Substitutions in an antibody Fv designed against At5g54760

Target sequence, the eukaryotic protein At5g54760: MSELDSQVPTAFDPFADANVEDSGAGTKEYVHIRVQQRNGRKSLTTVQGLKKEYSYTKILKDLKKEFCCNGTVVQDSELGQVIQLQGDQRKNVSTFLVQAGLVKKDNIKIHGF

Starting Fv, heavy chain (HC) and light chain (LC): VH: QVQLVQSGAEVKKPGSSVKVSCKASGGTSDKHIVSWVRQAPGQGLEYLGWILAYYPVIKYNEKFKGRVTITADKSTSTAYMELSSLRSEDTAVYYCARSPDGSEWLSEAQAYWGQGTMVTVSS VL: DVVMTQSPLSLPVTLGQPASISCRSSQSVRFTKSDSGLYWFQQRPGQSPRRLIYKASLRDSGVPDRFSGSGSGTDFTLKISRVEAEDVGVYYCMQLFLDPGTFGQGTKLEIK

The site on the target comprises helical residues from Lys58 to Glu66 and from Thr95 to Ala100, together with loop residues from Lys51 to Ser55 and from Gly101 to Asp106. In the starting design, CDR-H1 and CDR-H2 meet the region around Lys58 and Asp62, while CDR-H3 and the LC loops gather around Gln99. Binder residues carry an HC or LC prefix and target residues have none; numbering runs sequentially along each chain. All structures and binding effects here are model predictions, so experiments might show something different.

The starting design serves as the current lead for the first trial. Following LC D99L, predicted binding is essentially unaltered. LC Asp99 in CDR-L3 rests against target Lys104, and leucine does the same, which suggests that this contact does not need a negative charge. The pose shifts, with HC Glu104 leaving Gln99 and approaching Asp62, and the substitution is not kept.

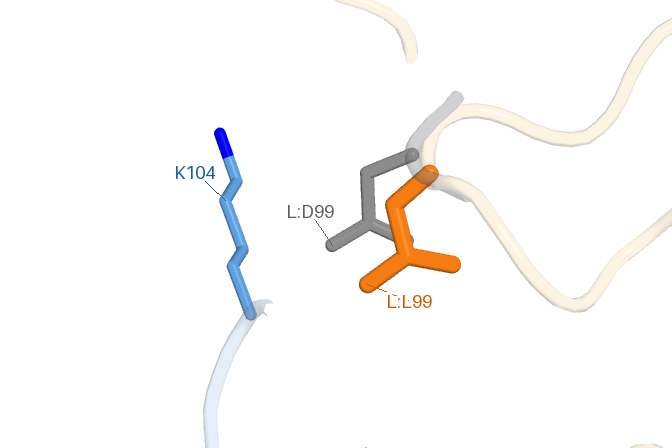
LC D99L beside target Lys104, with the earlier binder laid onto the new pose, the old side chain in gray, the new one in orange and the target in blue. Only one of the repeated predictions is pictured each time, with dashes for its possible hydrogen bonds; only those that persist from model to model count as bonds in the text.

Under HC L52P, modelled affinity drops steeply. HC Leu52 in CDR-H2 makes a nonpolar contact with target Ala100, whereas the proline variant cannot be placed reliably on the target. Proline has a shorter reach and restricts the backbone, and either could disturb this loop. Leucine stays.

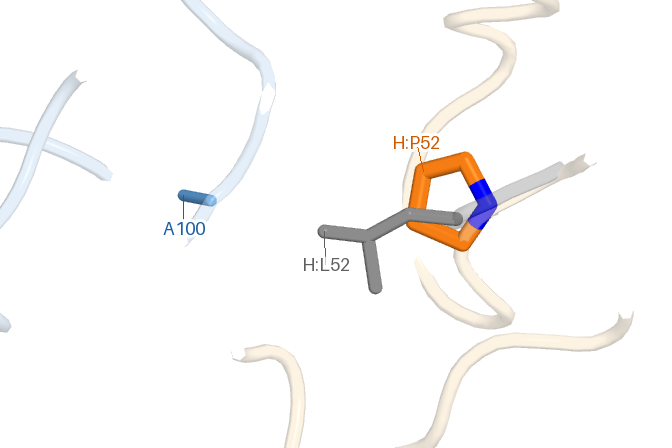
HC L52P laid onto the earlier pose, with target Ala100.

By the model's reckoning, the HC Y55M variant is a far weaker binder than the current lead. HC Tyr55 in CDR-H2 lies against target Lys58, Ile59, Phe96 and Leu102, hydrogen-bonds to Asp62 and forms a backbone-to-backbone hydrogen bond with Ser55. Methionine is hydrophobic but offers neither the flat ring nor the hydroxyl. The variant has no dependable pose and is dropped.

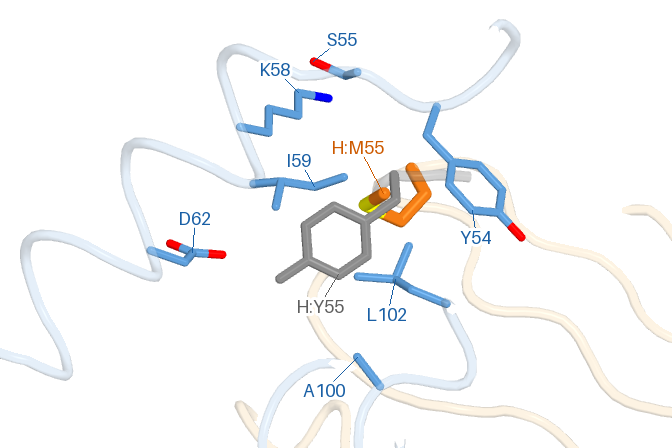
HC Y55M laid onto the earlier pose, among target residues including Lys58, Ile59, Asp62 and Leu102.

With the current lead as the baseline, HC K59F greatly lowers predicted affinity. HC Lys59 in CDR-H2 sits near target Lys51, so removing its positive charge might seem helpful. Yet the phenylalanine variant finds no well-defined placement, a result the contacts do not explain. Lysine is retained.

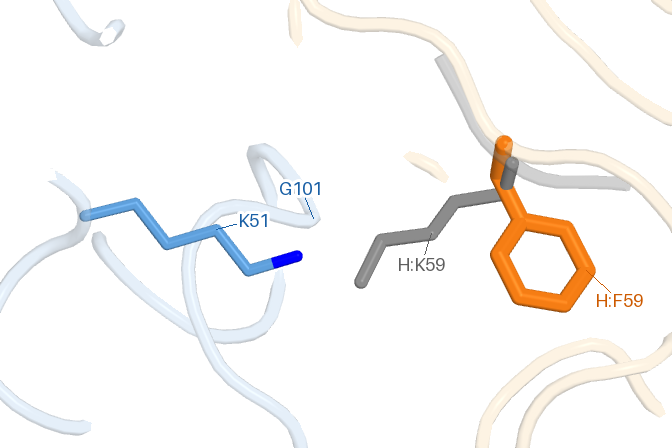
HC K59F laid onto the earlier pose, with target Lys51 and Gly101.

Following HC L52A, computed binding is much reduced. Alanine lacks the branched side chain with which HC Leu52 reaches target Ala100, and the bound arrangement becomes uncertain. Since alanine and proline both fare badly, lost nonpolar bulk is a plausible common cause. The current lead stands.

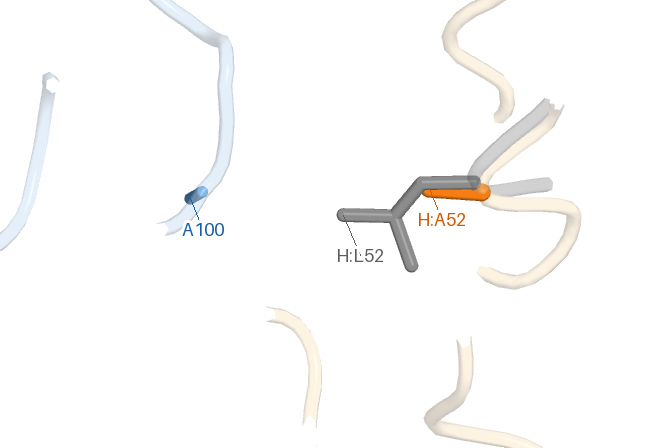
HC L52A laid onto the earlier pose, with target Ala100.

Under HC Y54D, expected affinity falls sharply. HC Tyr54 in CDR-H2 lies along target Lys58 and also holds it through a backbone hydrogen bond. Aspartate could in principle pair with that lysine, but no reliable complex emerges. The broad ring may matter more here than an opposite charge, and tyrosine stays.

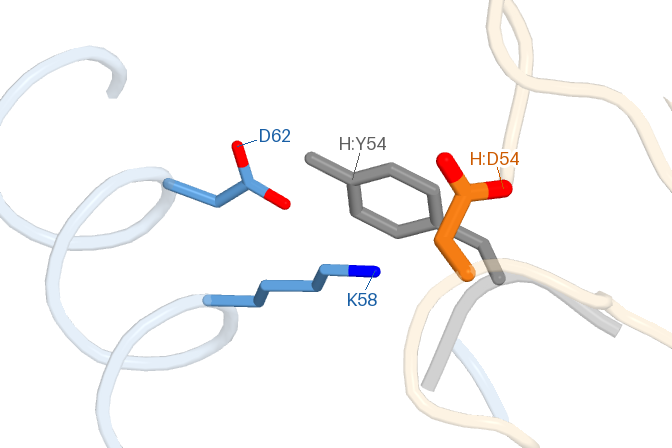
HC Y54D with target Lys58 and Asp62.

The model rates HC Y55F a much weaker binder than the current lead. Phenylalanine keeps the ring that HC Tyr55 sets against target Ile59, Phe96 and Leu102 and lacks only the hydroxyl. That points to the hydrogen bond with Asp62, although the variant's pose is too uncertain to confirm it. The substitution is set aside.

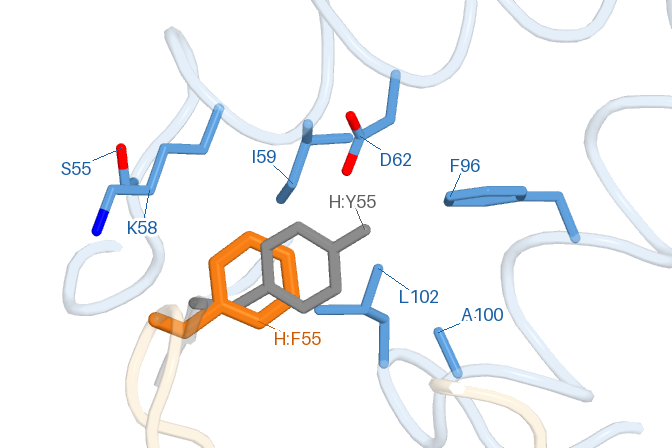
HC Y55F laid onto the earlier pose, among target residues including Ile59, Asp62, Phe96 and Leu102.

Relative to the current lead, HC Y55R lowers predicted affinity by a wide margin. Arginine could offer target Asp62 a salt bridge, but it would also bring a positive charge next to Lys58 and the nonpolar Ile59, Phe96 and Leu102. That mismatch may be why no convincing pose appears. Tyrosine remains.

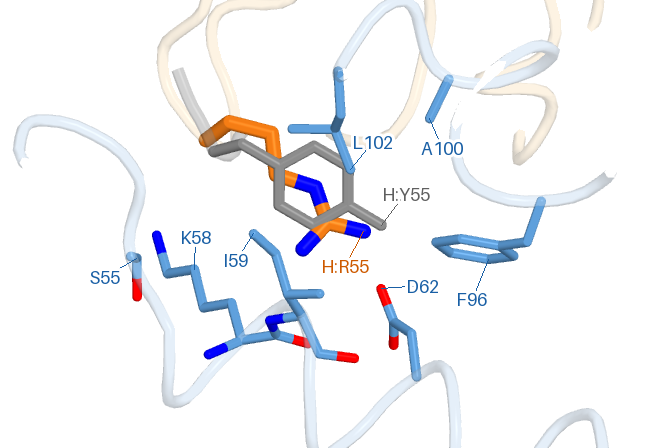
HC Y55R laid onto the earlier pose, among target residues including Lys58, Ile59, Asp62 and Phe96.

Following LC L98Y, predicted binding is enhanced, and this variant becomes the current lead. At this CDR-L3 position, leucine and tyrosine alike only graze target Asp106. Elsewhere, HC Glu104 trades Gln99 for Ala100 and nears the like-charged Asp62, while HC Lys74 nears Lys58. LC Arg30 loses a backbone hydrogen bond to Lys105, and LC Phe97 leaves Gln99. These mixed changes do not account for the gain.

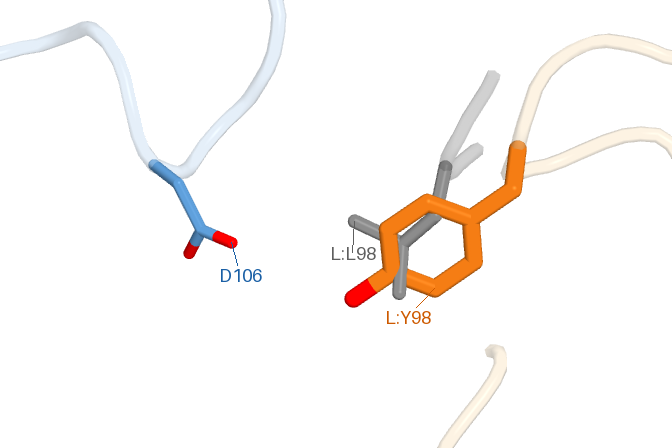
LC L98Y with target Asp106.

Under HC Y55K, the modelled affinity of the new lead moves far downward. HC Tyr55 here still contacts target Lys58, Ile59 and Leu102 and hydrogen-bonds to Ser55 and Asp62, while the lysine variant has no trustworthy placement. As with arginine, a flexible cation seems a poor replacement for a hydroxyl-bearing ring, and it is not kept.

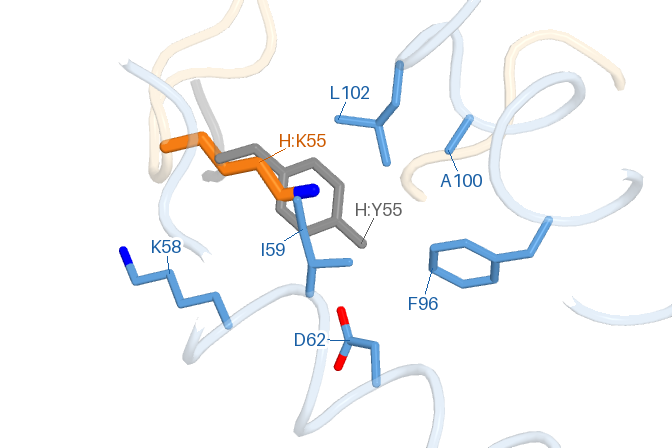
HC Y55K laid onto the earlier pose, among target residues including Lys58, Ile59, Asp62 and Leu102.

By the model's reckoning, HC P56G is a stronger binder than the current lead, and it is carried forward with LC L98Y. Both proline and glycine at this CDR-H2 position merely brush target Glu53 and Tyr54. However, the adjacent HC Tyr55 now also presses against Asp62 and Phe96, so a freer backbone may let its ring seat better. The gain comes although HC Tyr54 loses its backbone hydrogen bond to Lys58, HC Val57 leaves Leu102 and HC Glu104 leaves Ala100.

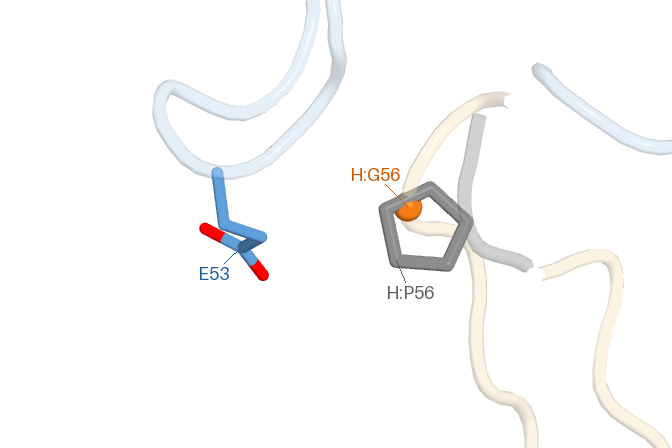
HC P56G with target Glu53.

With the current lead as the baseline, LC Y98R keeps predicted affinity about level. LC Tyr98 has only marginal contact with target Lys104 and Asp106, whereas arginine forms a salt bridge with Asp106. HC Leu106 meanwhile loses contact with Ala100. That loss, or the cost of drawing charged groups out of water, may offset the new pairing. Tyrosine is kept.

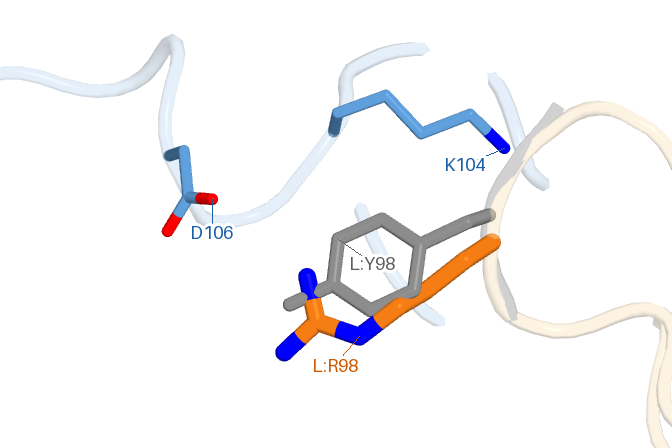
LC Y98R with target Lys104 and Asp106.

Following HC K59L, computed binding is reduced. The substitution removes the positive charge that HC Lys59 holds near target Lys51, but leucine makes no consistent contact in return. Both hydrophobic replacements tried here fare worse, so the lysine may have a role that its target contacts do not reveal. It stays in the current lead.

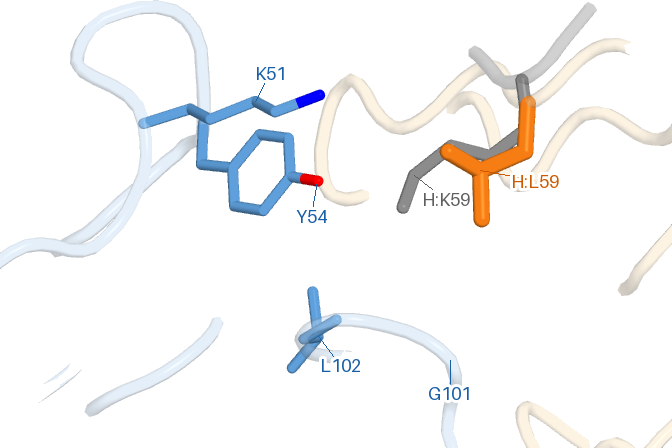
HC K59L with target Lys51, Tyr54, Gly101 and Leu102.

Under HC Y55F, now on the LC L98Y + HC P56G background, expected affinity falls a long way. This time a pose is resolved, though shifted. Phenylalanine keeps the backbone hydrogen bond with target Ser55 and still touches Lys58, Ile59, Asp62 and Leu102. It loses the hydrogen bond to Asp62 and the contact with Phe96, while HC Leu106 comes off Ala100. The hydroxyl therefore appears both to bond to the target and to help position the ring, and tyrosine is retained.

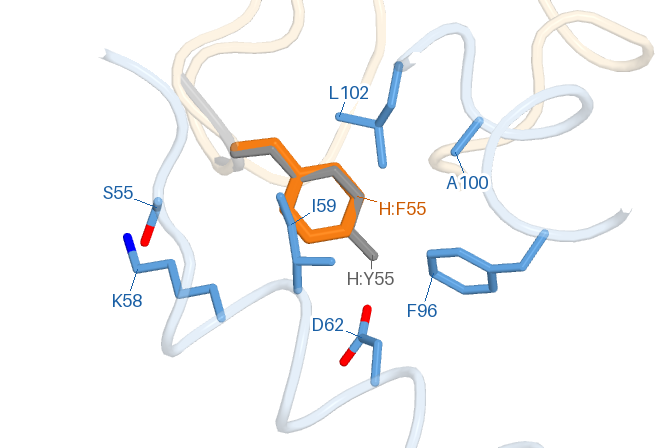
HC Y55F among target residues including Ser55, Lys58, Asp62 and Phe96.

The model judges HC L106G a far weaker binder than the current lead. HC Leu106 in CDR-H3 covers target Ala100 and Gly101 and makes a backbone-to-backbone hydrogen bond with Gln99. Glycine preserves the bond but not the packing, and HC Tyr55 also loses Phe96. New contacts elsewhere with target Leu102, Lys104 and Asp106 do not compensate, suggesting that the leucine side chain itself matters. It is retained.

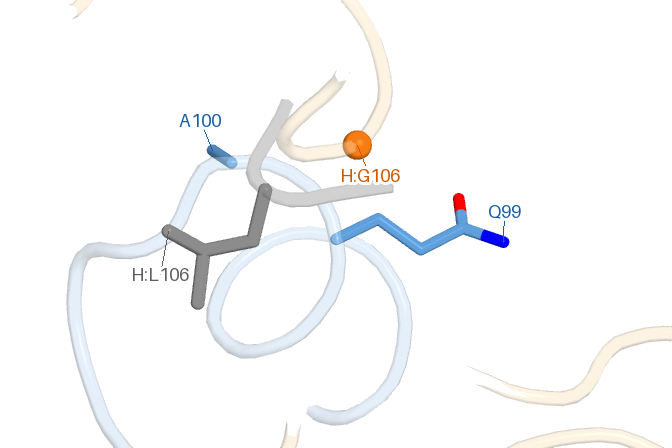
HC L106G with target Gln99 and Ala100, the earlier binder laid onto the new pose.

Against the current lead, HC E104V raises predicted affinity and is carried forward. HC Glu104 in CDR-H3 holds a negative charge near target Asp62, whereas valine is neutral and only skims Gln99 and Ala100. No other contacts change, so relief of repulsion is a likelier explanation than new packing.

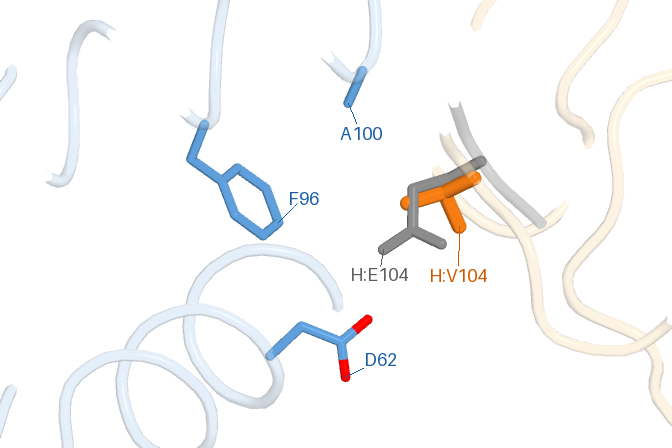
HC E104V with target Asp62, Phe96 and Ala100.

Following LC F97T, modelled binding is about the same. LC Phe97 in CDR-L3 leans on target Lys105, while threonine has no lasting target contact. In CDR-L1, LC Arg30 gains a backbone hydrogen bond to Lys105 and LC Thr32 meets Gln99, but LC Asp35 loses its hydrogen bond to Gln99. These exchanges may roughly cancel, and the substitution is not adopted.

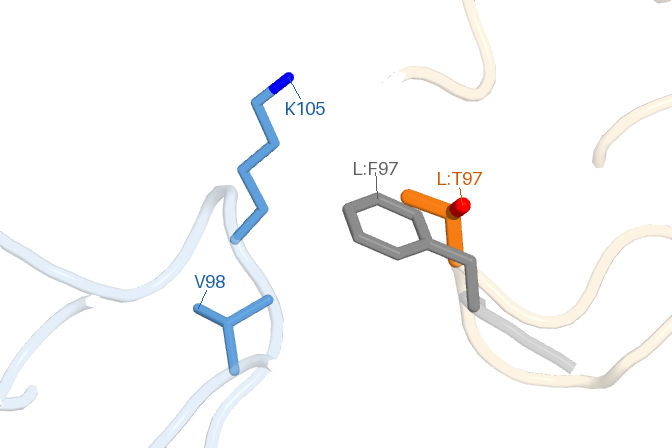
LC F97T with target Val98 and Lys105.

The best design of the series is LC L98Y + HC P56G + HC E104V. It is predicted to bind far better than the starting design, and its interface is modelled with confidence.

Its sequence: VH: QVQLVQSGAEVKKPGSSVKVSCKASGGTSDKHIVSWVRQAPGQGLEYLGWILAYYGVIKYNEKFKGRVTITADKSTSTAYMELSSLRSEDTAVYYCARSPDGSVWLSEAQAYWGQGTMVTVSS VL: DVVMTQSPLSLPVTLGQPASISCRSSQSVRFTKSDSGLYWFQQRPGQSPRRLIYKASLRDSGVPDRFSGSGSGTDFTLKISRVEAEDVGVYYCMQLFYDPGTFGQGTKLEIK

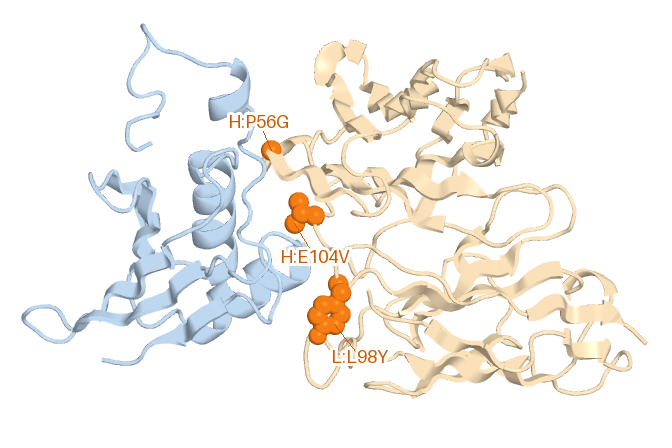
The whole final complex, with the target in pale blue, the binder in pale orange and the side chains that differ from the start as orange spheres.

The predictions favor an interface carried by CDR-H2 and CDR-H3. HC position 55 calls for tyrosine, with its ring against target Ile59, Phe96 and Leu102 and its hydroxyl available to Asp62; phenylalanine, methionine, arginine and lysine all fall far short. The model also prefers the ring of HC Tyr54 along Lys58, the nonpolar side chain of HC Leu106 over Ala100 and Gly101 and, as tested in the starting design, the bulk of HC Leu52. HC Lys31 pairs with Asp62, HC Trp50 covers Gly101, and HC Trp105 and LC Phe31 flank Gln99, although no trial varies these residues.

Around this core, the predictions favor glycine over proline at HC 56, neutral valine over glutamate at HC 104, and tyrosine over leucine at LC 98, where arginine does about as well as tyrosine. LC 97 and LC 99 tolerate the substitutions tried. The changes to avoid are trimming the aromatic and leucine side chains of the core, placing an acidic residue near target Asp62, and replacing HC Lys59 with a hydrophobic residue merely because it lies near another lysine.